The starting design is a 63-residue helical minibinder against a DUF892 family protein from Mucilaginibacter. Every structure and binding change here is a computational prediction, not a measurement.

Target sequence: MTQPSKQTLSDDSLRTVFVEQLTILYNAKTNLIENLPRLVEQCTFQNLKSALREDLEDSKTQMATLKEIFKLMAASWETEKCLGVDAMIREALQQVSYKQDNHYESDMSILFYLSAIQNMQVGACKILHLLAKKIAYQPYAQLVLECLDISRDNSKLIQYVAGEYFDIAPDA

Starting binder: MTEEEREELKRLFREAMALLDKKDSEYARFLKEEVYAHYYSASDPASVRRTRKTLRYAIRAMG

Predicted starting complex, target first:
């Protein structure tokens, strides 16, 4: 098998990739749930604070949905670090701490990091949704789609807050 | 969409538009069009959730 364009992944490999990526997303949500309350407390813009609170509650909902997917697959997750998300959250907390005397710059730092984290989740959920459809079990695909829709809506809310902050219509 | 959801969205829409009509900024004009588009396209559960979120944000931002 020397021509990769004709090679397909086995069902076992597809399942392995799905569980691995689902575990990474689950651990990213765990990190967010643990750290978002500190970011909420440090926010000064009321609508940014409200957006963070909504993201926190939605992350709990998404985590419950991910647990249901694991149960339906008869799979367990292992605690693994999601190093990219963990690093972005740590850096956001450091910037907020560094900028305690400048609420504008602190809130802007939160906007940038949260937007990046939300869009990483949108990207992950898009590919997971395709993979769930390839695995051909309808409940997985629908549950991943619900997580995707929530992440898309939270990403949009952050764009509204940024547009409000600059008094500029956000890009589509 | 349930009748309860329809009445909720109608109430939120009227409140958001009343606040937005008092503003004369580029962002307010943008948000007014967003609110309008979401409200009149809301039907399935996902679009209802999205519309509620947008309307509540608009009320907080313009209130």
């Amino acid at each position: 098998m020397t021509q990769p364009s004709k090679q397909t992944l086995s069902d076992d490999s597809l399942r392995t990739v799905f569980v691995e990526q689902l575990t990474i997303l689950y651990n990213a949500k765990t990190n967010l749930i643990e750290n978002l309350p500190r970011l909420v407390e440090q926010c000064t813009f009321q609508n940014l604070k409200s957006a963070l609170r909504e993201d926190l509650e939605d992350s709990k909902t998404q985590m419950a949905t991910l647990k249901e997917i694991f149960k339906l697959m008869a799979a367990s997750w292992e605690t693994e670090k999601c190093l990219g998300v963990d690093a972005m959250i740590r850096e956001a907390l450091q910037q907020v701490s560094y900028k305690q005397d400048n609420h504008y710059e602190s809130d802007m730092s939160i906007l940038f990091y949260l937007s990046a984290i939300q869009n990483m989740q949108v990207g992950a959920c898009k590919i997971l949704h395709l993979l769930a459809k390839k695995i051909a079990y309808q409940p997985y695909a629908q549950l991943v789609l619900e997580c995707l829709d929530i992440s898309r809506d939270n990403s949009k809310l952050i764009q509204y807050v940024a547009g409000e902050y600059f008094d500029i219509a956000p890009d589509a | 969409m349930t009748e309860e959801e329809r009445e909720e969205l109608k109430r939120l829409f009227r409140e958001a538009m009343a606040l937005l009509d008092k503003k004369d900024s580029e962002y307010a004009r943008f948000l007014k069009e967003e609110v309008y588009a979401h409200y009149y396209s809301a039907s399935d559960p996902a679009s209802v959730r999205r519309t509620r979120k947008t309307l509540r944000y608009a009320i907080r931002a313009m209130g």

The binder presents its second and third helices to the target. On helix 2, Tyr27, Phe30 and Glu34 gather around target Tyr160, and the two aromatics also reach the target loop running from Asp167 to Pro170. On helix 3, Thr54 and Tyr57 meet that same tyrosine, while Arg49, Arg50, Lys53 and Arg60 face an acidic patch made of target Glu54, Asp58 and Asp153. Each mutant is built on, and compared with, the best design so far, the incumbent.

## Mutant 1: Ser25Thr/Tyr27Phe/Glu33Gly

Taken together, Ser25Thr/Tyr27Phe/Glu33Gly appears to favor binding strongly in the prediction. Phe27 gives up the tyrosine's hydrogen bond to the backbone of target Tyr160, but still lies against target Tyr160, Gly163, Glu164, Asp167 and Pro170. Thr25, in the loop before helix 2, rests on target Asp167 where serine made a hydrogen bond. Position 33 has no lasting contact before or after.

The binder's Glu26 also gains contacts with target Asp167, Ile168 and Ala169, so a better fit along that loop is a plausible cause, though no single substitution can take the credit. All three carry forward into the new incumbent.

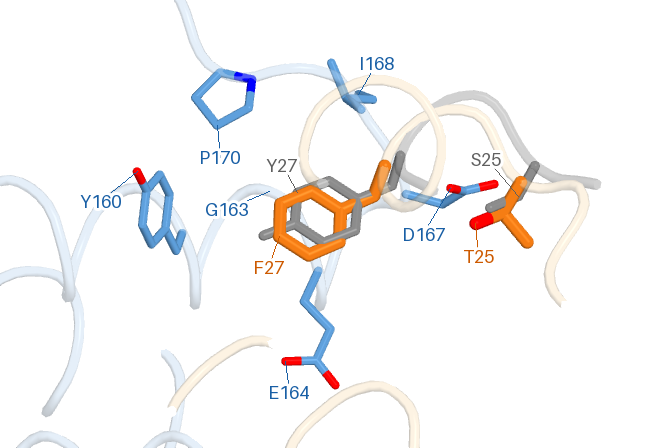
Tyr27Phe and Ser25Thr near target Tyr160, Glu164, Asp167 and Pro170, with old side chains gray, new ones orange and target residues blue. Each close-up shows one of several predicted models, with close polar atoms joined by dashes; the text goes by what most predictions agree on, which may be fewer bonds.

## Mutant 2: Gly63Ser

Predicted binding to the target is preserved under Gly63Ser. This is the binder's last residue, and neither version makes steady contact with the target. The incumbent stays.

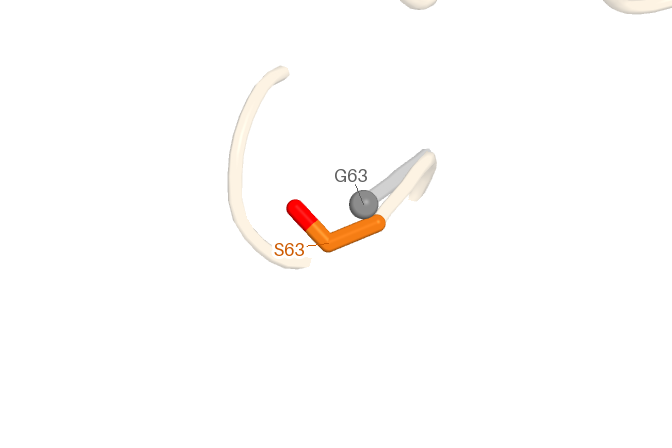
Gly63Ser, with no target residue near enough to draw.

## Mutant 3: Leu31Met

According to the prediction, Leu31Met makes the binder no better or worse at holding the target. Both side chains reach from helix 2 to target Tyr160, suggesting that either hydrophobic shape will do. The binder's Tyr57 adds a hydrogen bond to the backbone of target Val161 without evident benefit, and Leu31 is kept.

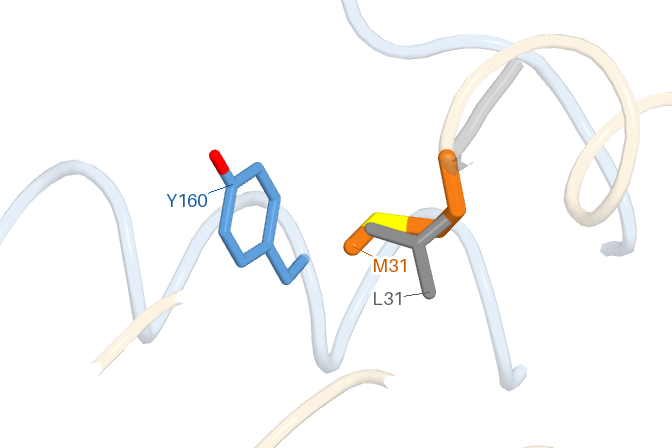
Leu31Met beside target Tyr160.

## Mutant 4: Glu26Phe/Phe30Ile/Lys53Arg

With Glu26Phe/Phe30Ile/Lys53Arg, the binder is expected to bind much less tightly. It can no longer be placed reliably on the target, so there are no new contacts to read. In the incumbent, Glu26 follows the target loop, Phe30 covers target Tyr160, Ala169 and Pro170, and Lys53 forms salt bridges with target Glu54 and Asp58. Disturbing any of these could be responsible, and the set is dropped.

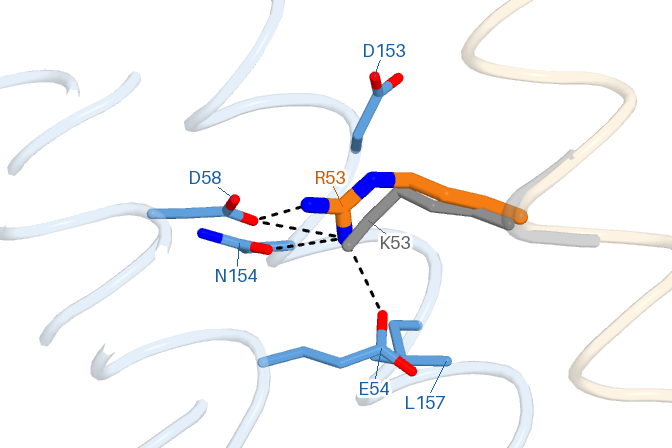
Lys53Arg with target Glu54, Asp58, Asp153, Asn154 and Leu157.

## Mutant 5: Glu26Asp

Glu26Asp is expected to weaken the complex with the target. At the start of helix 2, aspartate keeps the backbone hydrogen bond to target Asp167. It loses the packing against target Asp167 and Ile168, along with the hydrogen bond to the backbone of target Ala169. The charge is the same, so the likely problem is reach: aspartate is one methylene shorter. Glu26 stays.

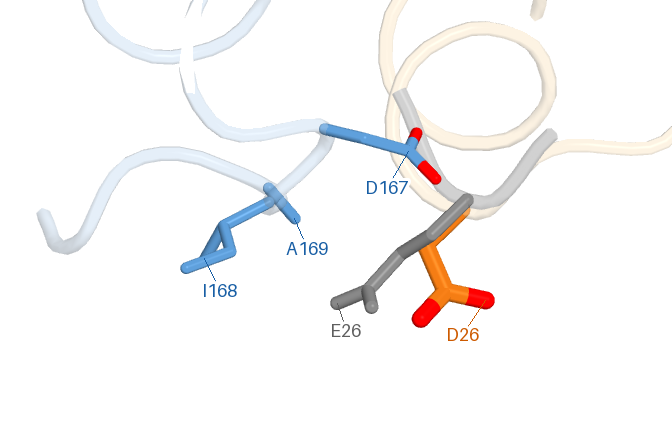
Glu26Asp alongside target Asp167, Ile168 and Ala169.

## Mutant 6: Phe30Val/Ala46Asn/Ala61Tyr

As a set, Phe30Val/Ala46Asn/Ala61Tyr appears to disfavor modelled binding heavily, and is discarded. No dependable bound arrangement emerges. The two helix 3 alanines only grazed the target, whereas Phe30 lay against target Tyr160, Ala169 and Pro170. Losing that ring is a natural suspect, as in mutant 4, but neither mutant isolates it, and a bulky Tyr61 could also interfere.

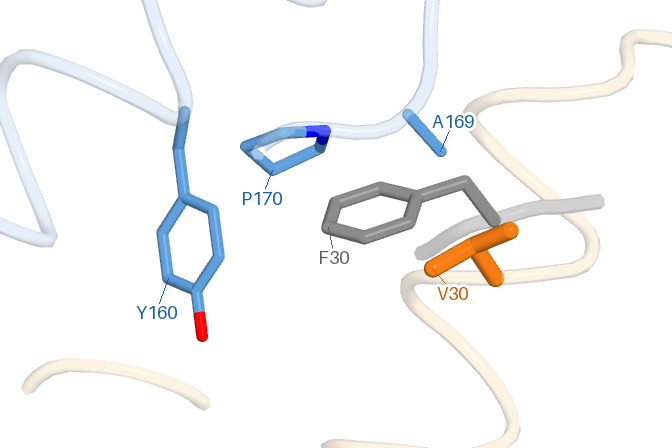
Phe30Val with target Tyr160, Ala169 and Pro170.

## Mutant 7: His38Tyr

Under His38Tyr, computed binding is essentially preserved. Either ring at this helix 2 position only brushes target Lys156 and Tyr160, probably too lightly to matter. The binder's Thr25 loses its packing against target Asp167 at no clear cost. The incumbent is unchanged.

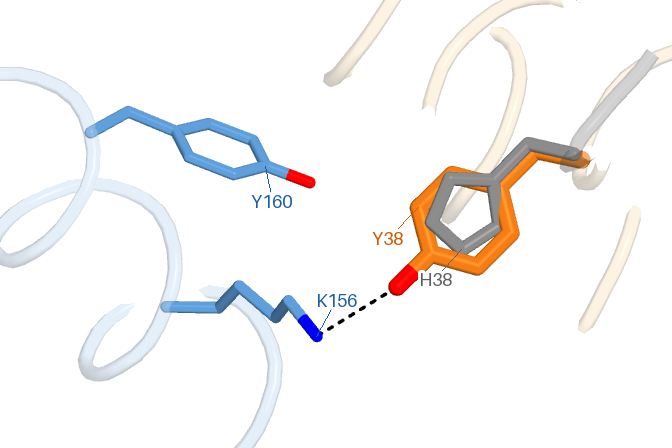
His38Tyr near target Lys156 and Tyr160.

## Mutant 8: His38Asn

The prediction has His38Asn holding the target about as well as the incumbent. The smaller amide just skims target Tyr160, while the binder's Arg49 and Lys53 pick up contacts with target Ile150 and Leu157, respectively. With larger and smaller replacements both tolerated, position 38 looks peripheral. His38 remains.

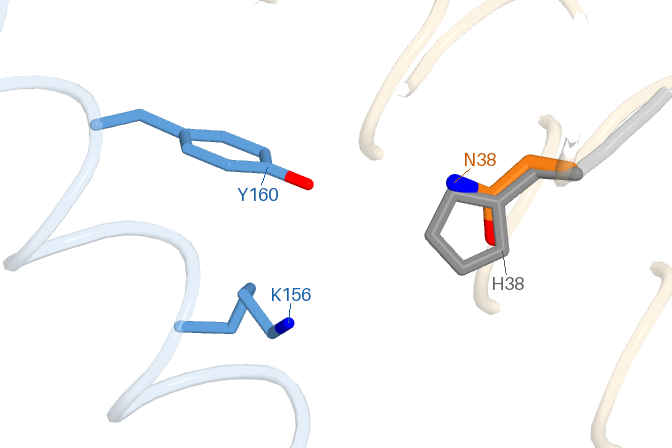
His38Asn near target Lys156 and Tyr160.

## Mutant 9: Phe27Glu

With Phe27Glu, the binder is expected to bind far less tightly. Its position on the target becomes uncertain. The phenyl ring lay across target Tyr160, Gly163 and Pro170, flanked by target Glu164 and Asp167. Glutamate would remove that broad nonpolar surface and put a negative charge near two others, which could explain the drop. Phe27 is retained.

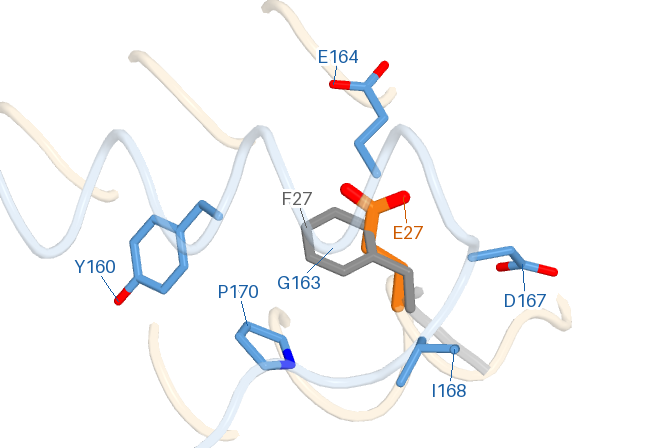
Phe27Glu among target Tyr160, Gly163, Glu164, Asp167 and Pro170.

## Mutant 10: Ala46Lys

Ala46Lys is expected to leave the strength of the complex unchanged. Alanine hardly reached target Asp149, whereas lysine lies against it and forms a salt bridge. It also comes close to target Arg152, and that repulsion may cancel the gain, so check the neighbors before counting on a new charge pair. Ala46 stays.

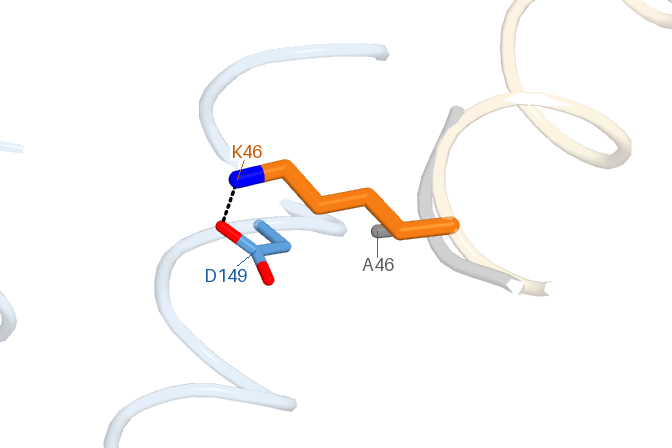
Ala46Lys beside target Asp149.

## Mutant 11: Ala46Leu/Arg50Lys/Tyr57Phe

Taken together, Ala46Leu/Arg50Lys/Tyr57Phe appears to disfavor predicted binding sharply. Leu46 meets target Glu146, and Lys50 still touches target Asp153 but lacks arginine's salt bridge. Phe57 keeps the ring's packing against target Asn47, Leu157, Tyr160 and Val161, yet loses the hydrogen bonds to target Glu164 and the Tyr160 backbone. The missing hydroxyl is a reasonable explanation, though it is not tested alone. None of the three is kept.

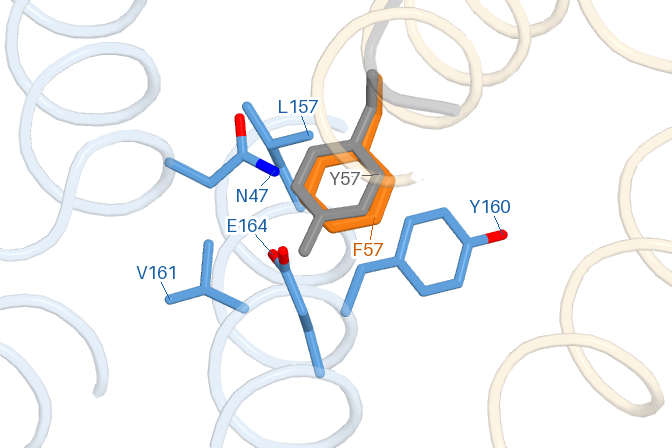
Tyr57Phe with target Asn47, Leu157, Tyr160, Val161 and Glu164.

## Mutant 12: Glu34Ser

Predicted binding to the target is impaired under Glu34Ser. From helix 2, glutamate pairs with target Lys156, lies against target Tyr160 and hydrogen-bonds to it. Serine keeps only the hydrogen bond, presumably being too short for the rest. A new bond from binder Tyr57 to the backbone of target Val161 does not make up the difference, and the incumbent stands.

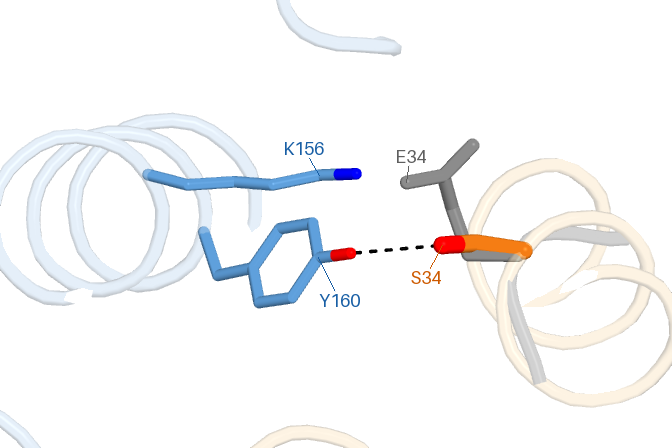
Glu34Ser with target Lys156 and Tyr160.

## Mutant 13: Phe27Met

According to the prediction, Phe27Met makes the binder much worse at holding the target. Methionine retains most of the ring's partners, although both it and binder Thr25 stop packing against target Asp167. That modest change hardly explains so large a drop. Together with Phe27Glu, it suggests that this site wants a flat, rigid ring and that hydrophobicity alone is insufficient. Phe27 stays.

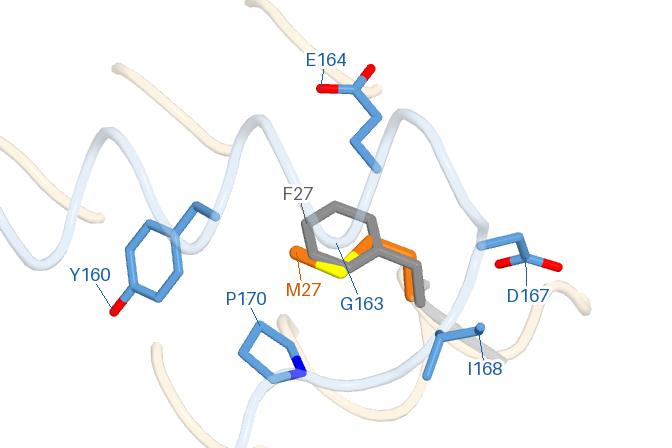
Phe27Met among target Tyr160, Gly163, Glu164, Asp167 and Pro170.

## Mutant 14: Glu34Ile

With Glu34Ile, the binder is expected to bind less tightly. Isoleucine still touches target Tyr160 but can neither hydrogen-bond to it nor pair with target Lys156. The binder's Leu31 and Thr54 also lose contact with that tyrosine. Serine kept a polar contact and isoleucine keeps the packing, so glutamate's advantage probably lies in supplying both. It remains in place.

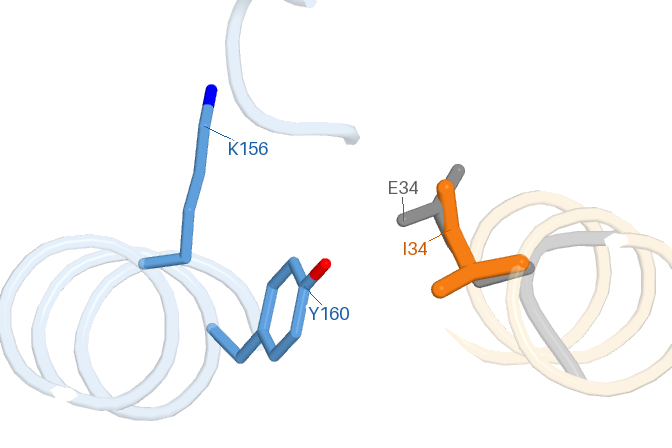
Glu34Ile with target Lys156 and Tyr160.

## Mutant 15: Arg50Thr

Arg50Thr is expected to strengthen the complex with the target. On helix 3, threonine exchanges the salt bridge to target Asp153 for a hydrogen bond and stays packed against it. Meanwhile, binder Glu34 loses its salt bridge to target Lys156, so the contacts alone do not explain the gain. Perhaps a compact, less flexible side chain suits a spot where neighboring Arg49 can already supply positive charge. This becomes the incumbent.

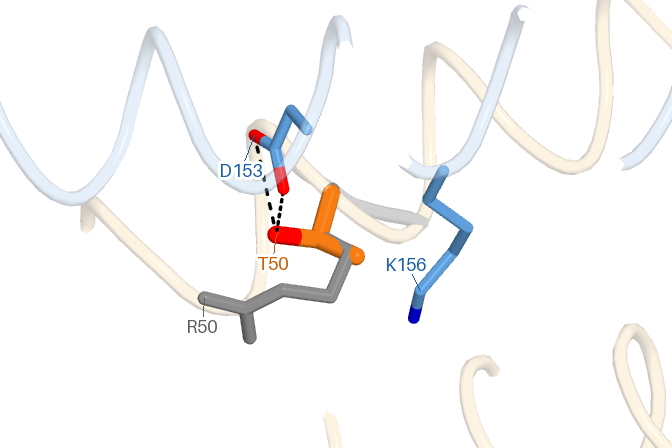
Arg50Thr beside target Asp153 and Lys156.

## Mutant 16: Lys53Asp

Taken on its own, Lys53Asp appears to disfavor computed binding severely. The mutant has no trustworthy placement on the target. Lysine bridged target Glu54 and Asp58 and lay against target Asp153, so reversing its charge probably turns attraction into repulsion, while also shortening the reach. Lys53 is kept.

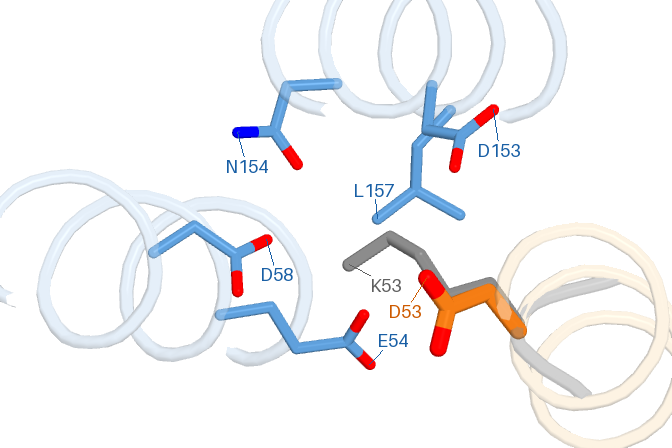
Lys53Asp laid onto the earlier design's pose, with target Glu54, Asp58 and Asp153.

## Mutant 17: Glu5Asp

Modelled binding is preserved under Glu5Asp. The position lies on helix 1, where neither acid has a persistent target contact. The same shortening that hurt at position 26 seems harmless where there is nothing to reach. The incumbent holds.

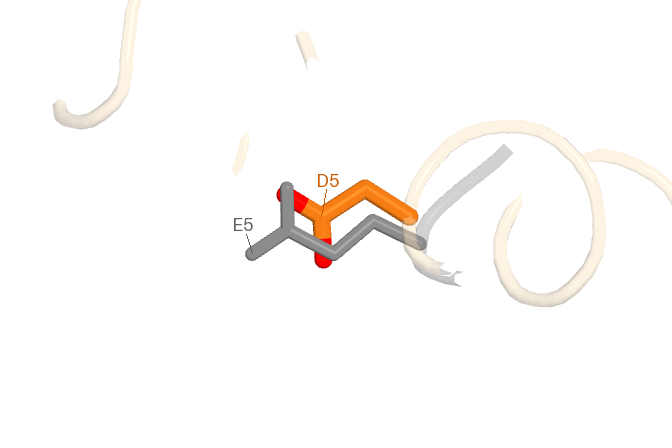
Glu5Asp, with no target residue close enough to show.

## Mutant 18: Thr54Val

According to the prediction, Thr54Val makes the binder better at holding the target. Both residues sit against target Tyr160 from helix 3, but valine replaces a hydroxyl with a methyl at nearly the same size, plausibly a better match for the ring. Elsewhere, binder Glu34 regains its salt bridge to target Lys156 as His38 loses a hydrogen bond to that lysine, and binder Tyr57 leaves target Leu157. These shifts may contribute too. Val54 carries forward.

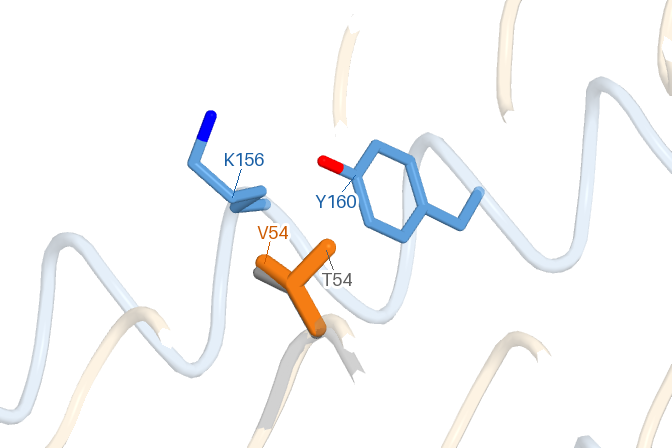
Thr54Val near target Lys156 and Tyr160.

## The resulting design

The best design overall carries Ser25Thr/Tyr27Phe/Glu33Gly/Arg50Thr/Thr54Val. It is predicted to bind far better than the start, with a confidently modelled interface.

Final binder: MTEEEREELKRLFREAMALLDKKDTEFARFLKGEVYAHYYSASDPASVRTTRKVLRYAIRAMG

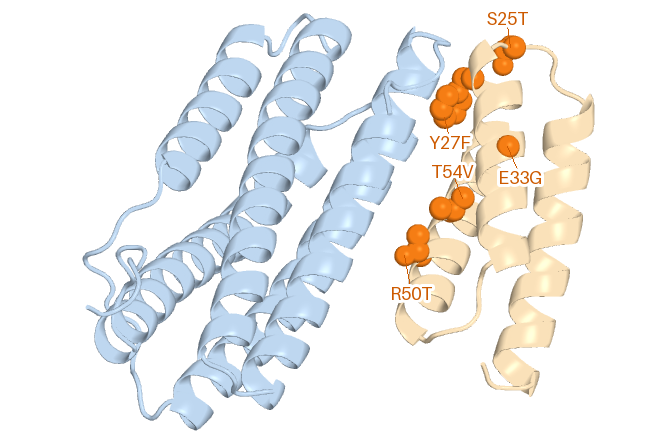
The whole final complex, with the target pale blue, the binder pale orange and side chains that differ from the start as orange spheres.

The predictions favor a binder that surrounds target Tyr160 and follows the nearby loop. That means an aromatic ring at binder position 27, nonpolar side chains at 31 and 54, and glutamates at 26 and 34, long enough to pack and hydrogen-bond at once. Phe30 and the Tyr57 hydroxyl also look worth keeping, although that evidence comes from combined substitutions.

Opposite the target's acidic patch, the predictions favor lysine at binder position 53, with Arg49 and Arg60 providing further salt bridges. Positive charge is not needed everywhere, since threonine does better than arginine at 50 and lysine adds nothing clear at 46.

The single substitutions tried at binder positions 5, 38 and 63 make little predicted difference. The changes to avoid, on this computed evidence, are removing the ring at 27, shortening Glu26, reducing Glu34 to a small polar or purely hydrophobic residue, and putting a negative charge at 53.